# Antibody Fv substitutions against a halobacterial blue copper protein

The target is a blue (type 1) copper domain-containing protein from Halobacteria, possibly a single domain of it.

Target sequence: MDRRTVLRLSGVALAGGLAGCGGSESGDTPTATAQGNLVEMTDELVFEPAEITVSVGDTVTWENTGSVPHSVTAYEEKIPDGATYFASGGFDSESAARDAYPNEGSIGGGETYEHTFETAGEFQYFCIPHESQMKGTVVVE

Starting Fv, numbered sequentially along each chain: VH: EVQLVESGGGLVQPGGSLRLSCAASGFTLSDYFIHWVRQSPGKGLEWVARINVRDGKTRYADSVKGRFTISADTSKNTAYLQMNSLRAEDTAIYYCSRQDPSVGDGLDYWGQGTLVTVSS VL: DIQMTQSPILLSASVGDRVTITCRASQDIGNTLAWYQQRTNGSPRLLIYSASKLASGVPSRFSGSRSGTDFTLTISSLQPEDIADYYCQQNNDGQITFGAGTKVEIK

All structures and binding effects are computed predictions, not measurements.

## The hydrophobic patch, CDR-H2 and the light-chain loops

Introducing VH Phe33→Tyr/VL Asn31→Leu into the binder sharply lowers its predicted affinity. In the starting Fv, VH Phe33 in CDR-H1 packs against target Leu45 and Val68, and the backbone of VL Asn31 in CDR-L1 hydrogen-bonds to target Glu131. The variant cannot be placed reliably on the target, so its contacts are unknown. A hydroxyl group may suit the hydrophobic patch poorly, but either substitution could be responsible.

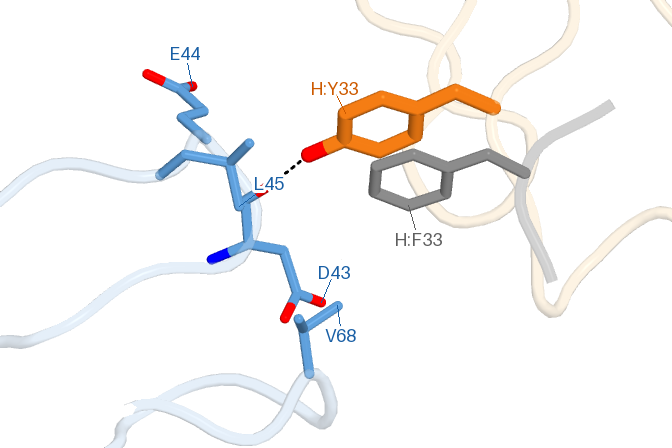
VH Phe33→Tyr beside target Asp43, Glu44, Leu45 and Val68, with the old side chain in gray, the new one in orange and target residues in blue. Here and below, any dashes link polar atoms that lie close in one sampled model; the text counts only contacts that most of the models share.

VH Val53→Pro/VL Asn92→Asp gives a much better predicted binder. Neither valine nor proline at VH 53 makes steady contact with the target. In CDR-L3, VL Asn92 grazes target Ser132 and Gln133, and the aspartate grazes only Ser132. The contacts do not explain the gain, although proline might stiffen CDR-H2 in a useful shape. This design becomes the parent sequence.

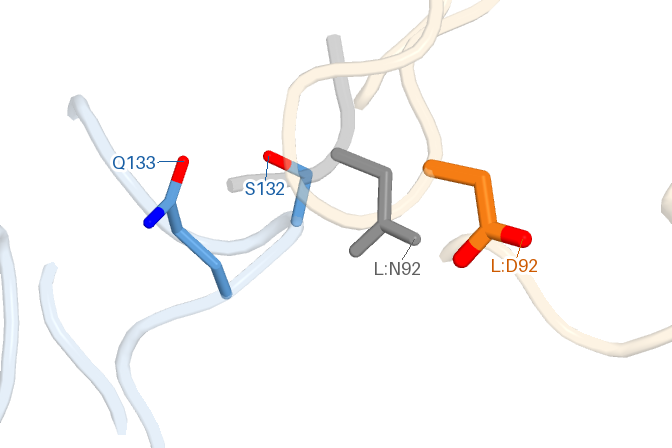
VL Asn92→Asp beside target Ser132 and Gln133.

With VH Arg54→Ser/VL Gly30→His/VL Gly94→Asn, binding drops steeply, per the model. VH Ser54 hydrogen-bonds to target Ser67, which the arginine only brushes in the parent. VL His30 packs against target Glu131 and Lys135, while VL Asn94, like the glycine, stays at the fringe of target Gln133. However, VL Asn31 loses its backbone bond to target Glu131, suggesting that the added contacts come at the cost of displacing CDR-L1. The parent sequence is kept.

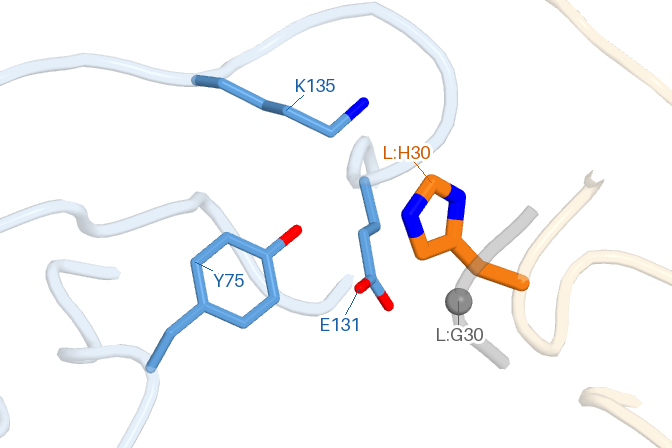
VL Gly30→His beside target Tyr75, Glu131 and Lys135.

## CDR-H3, CDR-L1 and CDR-L3

Introducing VH Ser102→Thr/VL Asp28→Asn is expected to weaken binding greatly. In CDR-H3, VH Ser102 packs against target Pro69 and hydrogen-bonds through its backbone to target Tyr101. Threonine keeps the packing but loses the bond, perhaps because its branched side chain shifts the backbone. VL 28 has no steady contact in either form, though removing its charge could also contribute. Neither substitution is retained.

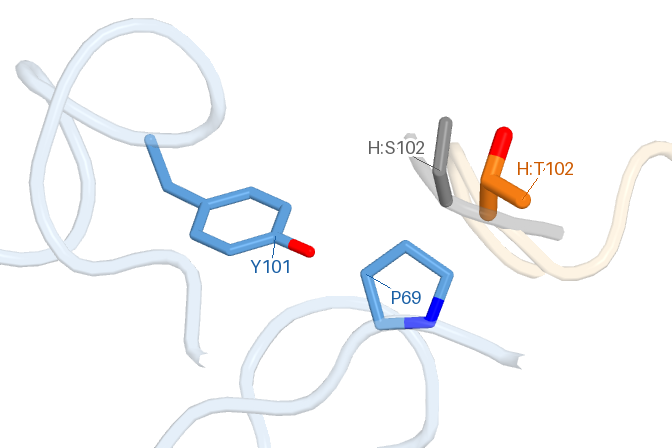
VH Ser102→Thr beside target Pro69 and Tyr101.

Introducing VL Gly30→Asn/VL Asp93→Glu greatly reduces predicted affinity. Whereas VL Gly30 only skims target Glu131, the asparagine packs against target Tyr75 and hydrogen-bonds to target Lys78. VL 93 goes from marginal contact with target Ser132 and Gln133 to a backbone-to-backbone bond with Ser132. Yet the bond from VL Asn31 to target Glu131 again disappears, so CDR-L1 may depend on the small size or flexibility of glycine. The parent sequence stands.

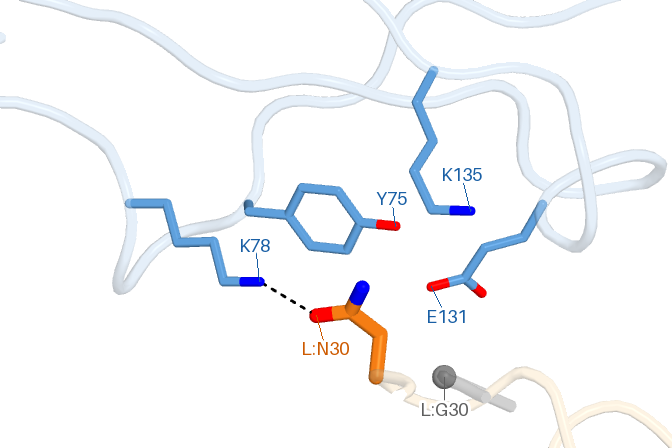
VL Gly30→Asn beside target Tyr75, Lys78, Glu131 and Lys135.

VH Gly104→Glu/VL Gly94→Thr makes a far worse binder in the prediction. In the parent, VH Gly104 lightly touches target Pro129, and VL Gly94 lightly touches target Gln133. The variant yields no dependable bound structure. Either site may lack room for a side chain or need a backbone conformation that favors glycine. Both glycines are kept.

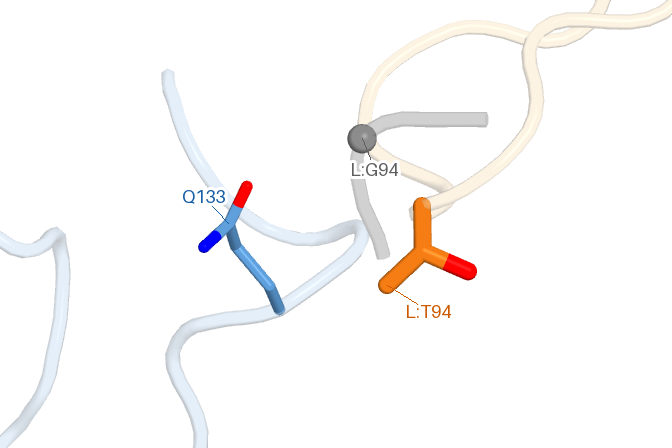
VL Gly94→Thr beside target Gln133, with the variant laid onto the parent's pose.

## The heavy-chain face and the rim near target Glu131

With VH Phe33→Tyr/VH Arg50→Tyr, modelled binding falls. VH Tyr33 packs against target Leu45 as phenylalanine does, while VH Tyr50 in CDR-H2 gives up the arginine's slight contact with target Gln133. A new salt bridge between VL Asp28 and target Lys78 does not make up the difference. These small changes leave the cause unclear, although both designs containing VH Tyr33 fare worse than their parent. The substitutions are discarded.

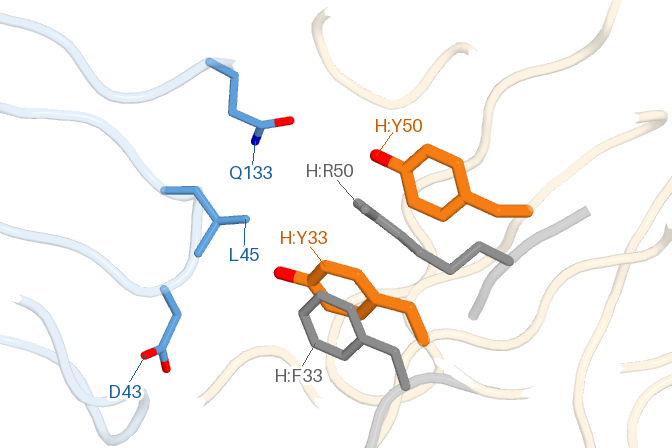
VH Phe33→Tyr/VH Arg50→Tyr beside target Asp43, Leu45 and Gln133.

Introducing VH Ser102→Ala/VH Val103→Ile/VL Asn31→Tyr is predicted to strengthen binding. VH Ala102 preserves both the packing on target Pro69 and the backbone bond to target Tyr101, so the serine hydroxyl appears dispensable. VH Ile103 packs against target Pro102, where valine only skirts Tyr101, Pro102 and Pro129. VL Tyr31 keeps the asparagine's packing on target Arg98 and its backbone bond to target Glu131. A like-charge approach between VL framework Arg66 and target Arg98 also disappears. Better packing and less repulsion may both help, and all three substitutions enter the parent sequence.

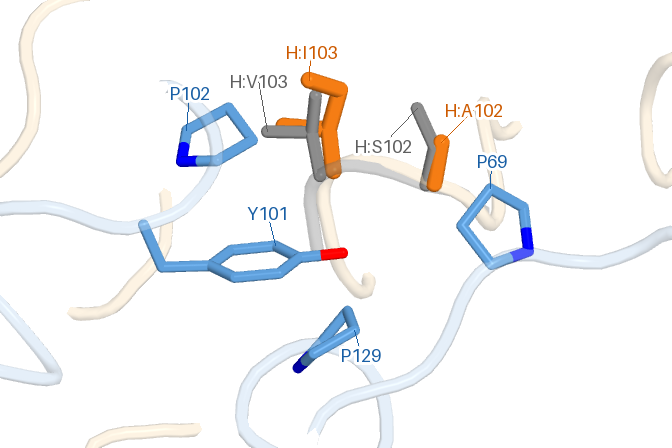
VH Ser102→Ala/VH Val103→Ile beside target Pro69, Tyr101, Pro102 and Pro129.

Introducing VL Gly30→Tyr/VL Asp93→Arg/VL Gly94→Glu causes a large loss of computed affinity. VL Tyr30 packs against target Tyr75, Glu131 and Lys135, well beyond the glycine's reach. VL Arg93 turns a glancing contact with target Gln133 into packing, but VL Glu94 loses touch with that residue. Elsewhere, some hydrogen bonds form, while VH Arg54 stops packing on target Ser67 and VL Asn91 on target Ser132. Changes in both chains suggest that the bulkier loops alter how the Fv sits. The parent sequence is unchanged.

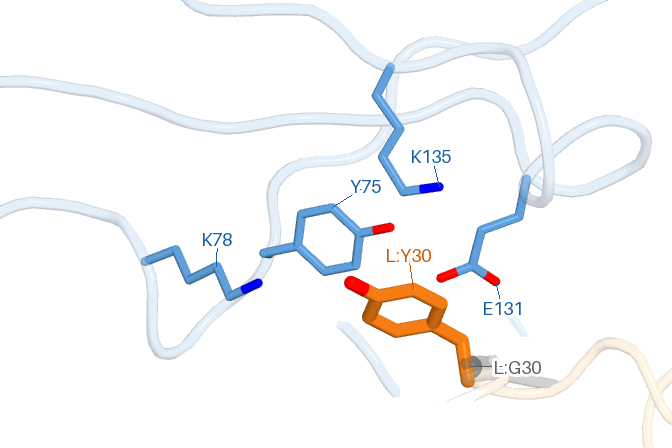
VL Gly30→Tyr beside target Tyr75, Lys78, Glu131 and Lys135.

VH Pro101→Leu/VL Asn91→Leu gives a weaker predicted binder. VH Leu101 retains the proline's packing on target Val68 and its backbone bond to target His130. VL Leu91 only grazes target Ser132, against which the asparagine packs. In CDR-H2, VH Arg54 trades packing on target Ser67 for a salt bridge with target Asp43, and VH Lys57 loses its salt bridge with target Glu44. A less rigid CDR-H3 or a poorer match to the polar serine could explain the decline. Neither leucine is kept.

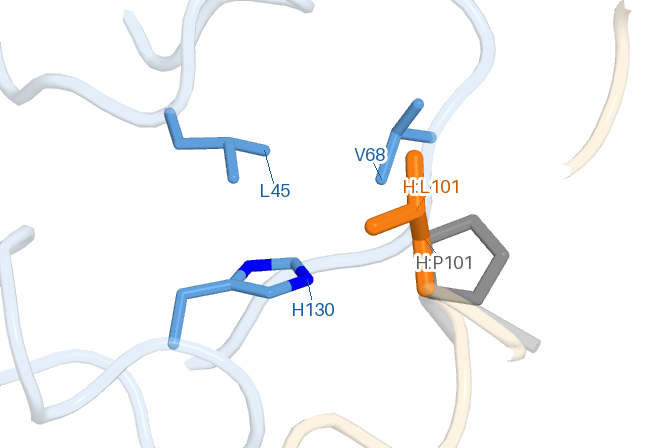
VH Pro101→Leu beside target Leu45, Val68 and His130.

## The acidic loop and the contacts around target Ser132

With VH Asp55→Lys/VH Lys57→Tyr, binding rises, per the model. In the parent, VH Asp55 places a negative charge close to target Asp43, whereas lysine packs against that residue and forms a salt bridge. VH Tyr57 gives up the salt bridge to target Glu44 but packs against both Asp43 and Glu44. VL Asp93 also gains a backbone-to-backbone bond with target Ser132. Turning repulsion into attraction is a plausible source of the gain, although the two substitutions are not tested separately. This design becomes the parent sequence.

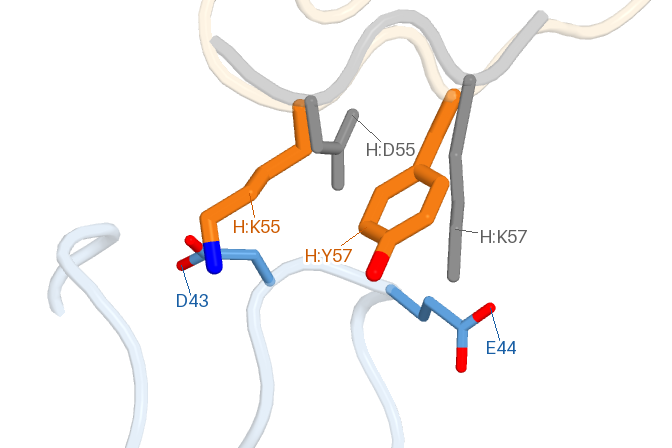
VH Asp55→Lys/VH Lys57→Tyr beside target Asp43 and Glu44.

Introducing VH Ile103→Val/VL Asp93→Leu is expected to leave binding about the same. In this background, isoleucine and valine at VH 103 both make only slight contact with target Tyr101, Pro102 and Pro129. VL Leu93 keeps the backbone bond to target Ser132 and adds packing on target Gln133. Unless their effects cancel, both positions seem to tolerate these exchanges. The parent sequence is retained.

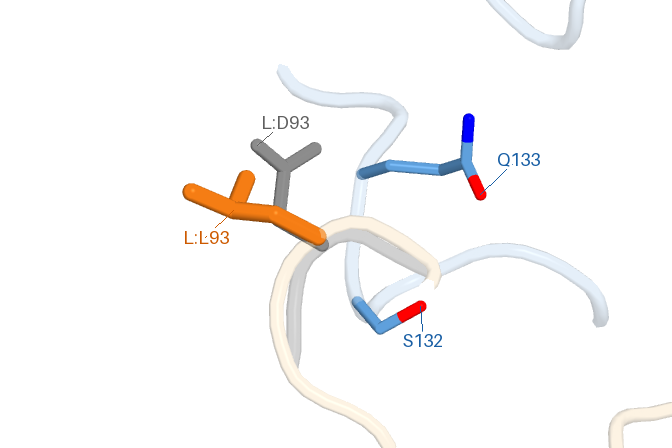
VL Asp93→Leu beside target Ser132 and Gln133.

Introducing VH Phe33→Arg/VL Thr32→Ser/VL Asp93→Gly markedly lowers predicted affinity. VH Arg33 only brushes target Asp43 and Leu45, giving up the aromatic packing on Leu45 and Val68. VL Ser32 loosens the threonine's packing on target Glu131 and Ser132, and VL Gly93 loses the backbone bond to Ser132. The hydrogen bonds from VH Arg50 to target Gln133 and from VH Arg54 to target Ser67 also break. Contacts thin at all three substituted sites, so the loss is probably shared, and none of the substitutions is carried forward.

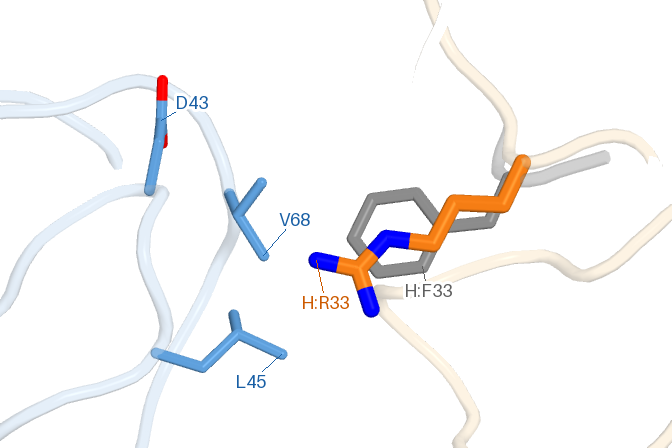
VH Phe33→Arg beside target Asp43, Leu45 and Val68.

VH Gly104→Leu/VL Thr32→Tyr/VL Asp93→His produces a much poorer predicted binder. In the parent, VH Gly104 lies at the edge of target Pro129, VL Thr32 packs against target Glu131 and Ser132, and VL Asp93 bonds to the Ser132 backbone. No trustworthy pose emerges for the variant, as with the earlier design that replaces VH Gly104. Crowding against this target loop is a possible cause. The parent sequence is kept.

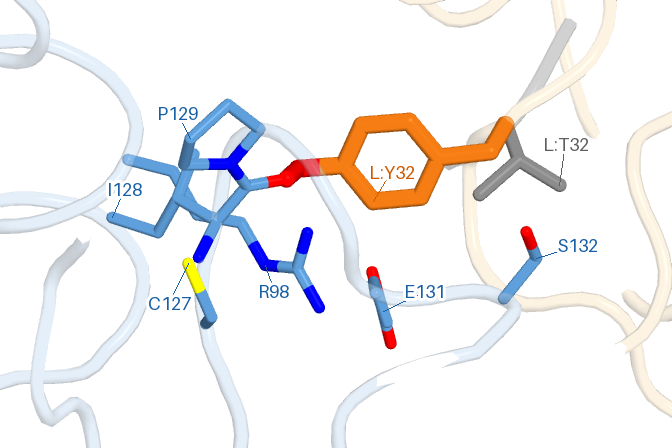
VL Thr32→Tyr beside target Arg98, Cys127, Ile128, Pro129, Glu131 and Ser132.

## What the target wants from a binder

The best design carries VH Val53→Pro/Asp55→Lys/Lys57→Tyr/Ser102→Ala/Val103→Ile and VL Asn31→Tyr/Asn92→Asp. It is predicted to bind far better than the starting Fv, with a confidently modelled interface.

Best sequence: VH: EVQLVESGGGLVQPGGSLRLSCAASGFTLSDYFIHWVRQSPGKGLEWVARINPRKGYTRYADSVKGRFTISADTSKNTAYLQMNSLRAEDTAIYYCSRQDPAIGDGLDYWGQGTLVTVSS VL: DIQMTQSPILLSASVGDRVTITCRASQDIGYTLAWYQQRTNGSPRLLIYSASKLASGVPSRFSGSRSGTDFTLTISSLQPEDIADYYCQQNDDGQITFGAGTKVEIK

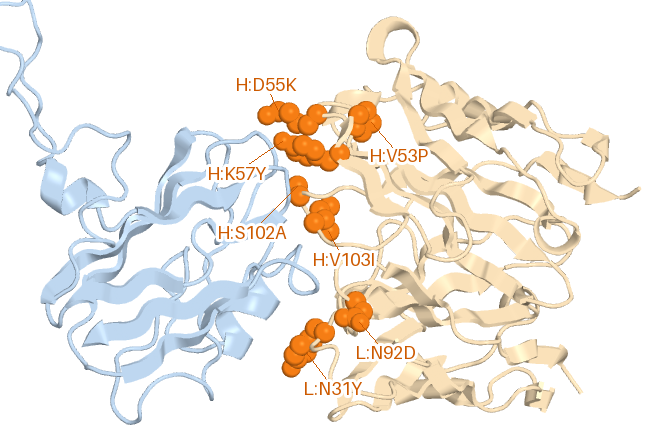
The whole complex, with the target in pale blue, the binder in pale orange and side chains that differ from the start as orange spheres.

Because substitutions are tested in groups, preferences at single positions are inferences. In the heavy chain, the predictions favor a nonpolar aromatic ring at VH 33 against target Leu45 and Val68. They favor a positive charge at VH 55 together with tyrosine at VH 57 against the acidic target Asp43 and Glu44. VH Arg50 and Arg54 supply hydrogen bonds to target Gln133 and Ser67. VH Pro101 and a small, unbranched residue at VH 102 pack on target Val68 and Pro69 while their backbones bond to target His130 and Tyr101.

In the light chain, the predictions favor VL Tyr31 against target Arg98 and Glu131, with compact, polar VL Thr32 and Asn91 against target Ser132. VL Lys53 bonds to the backbone of target Arg98, Asp99 and Tyr101. VL 93 binds through its backbone and appears to accept aspartate or leucine. VH Pro53 and VL Asp92 are worth keeping as a pair despite their minimal contact.

The predictions argue against an acidic residue facing target Asp43, a hydroxyl or charge at VH 33, and branching at VH 102. They also disfavor replacing the glycines at VL 30, VL 94 and VH 104: every design that does so has much weaker predicted binding, even when it adds contacts.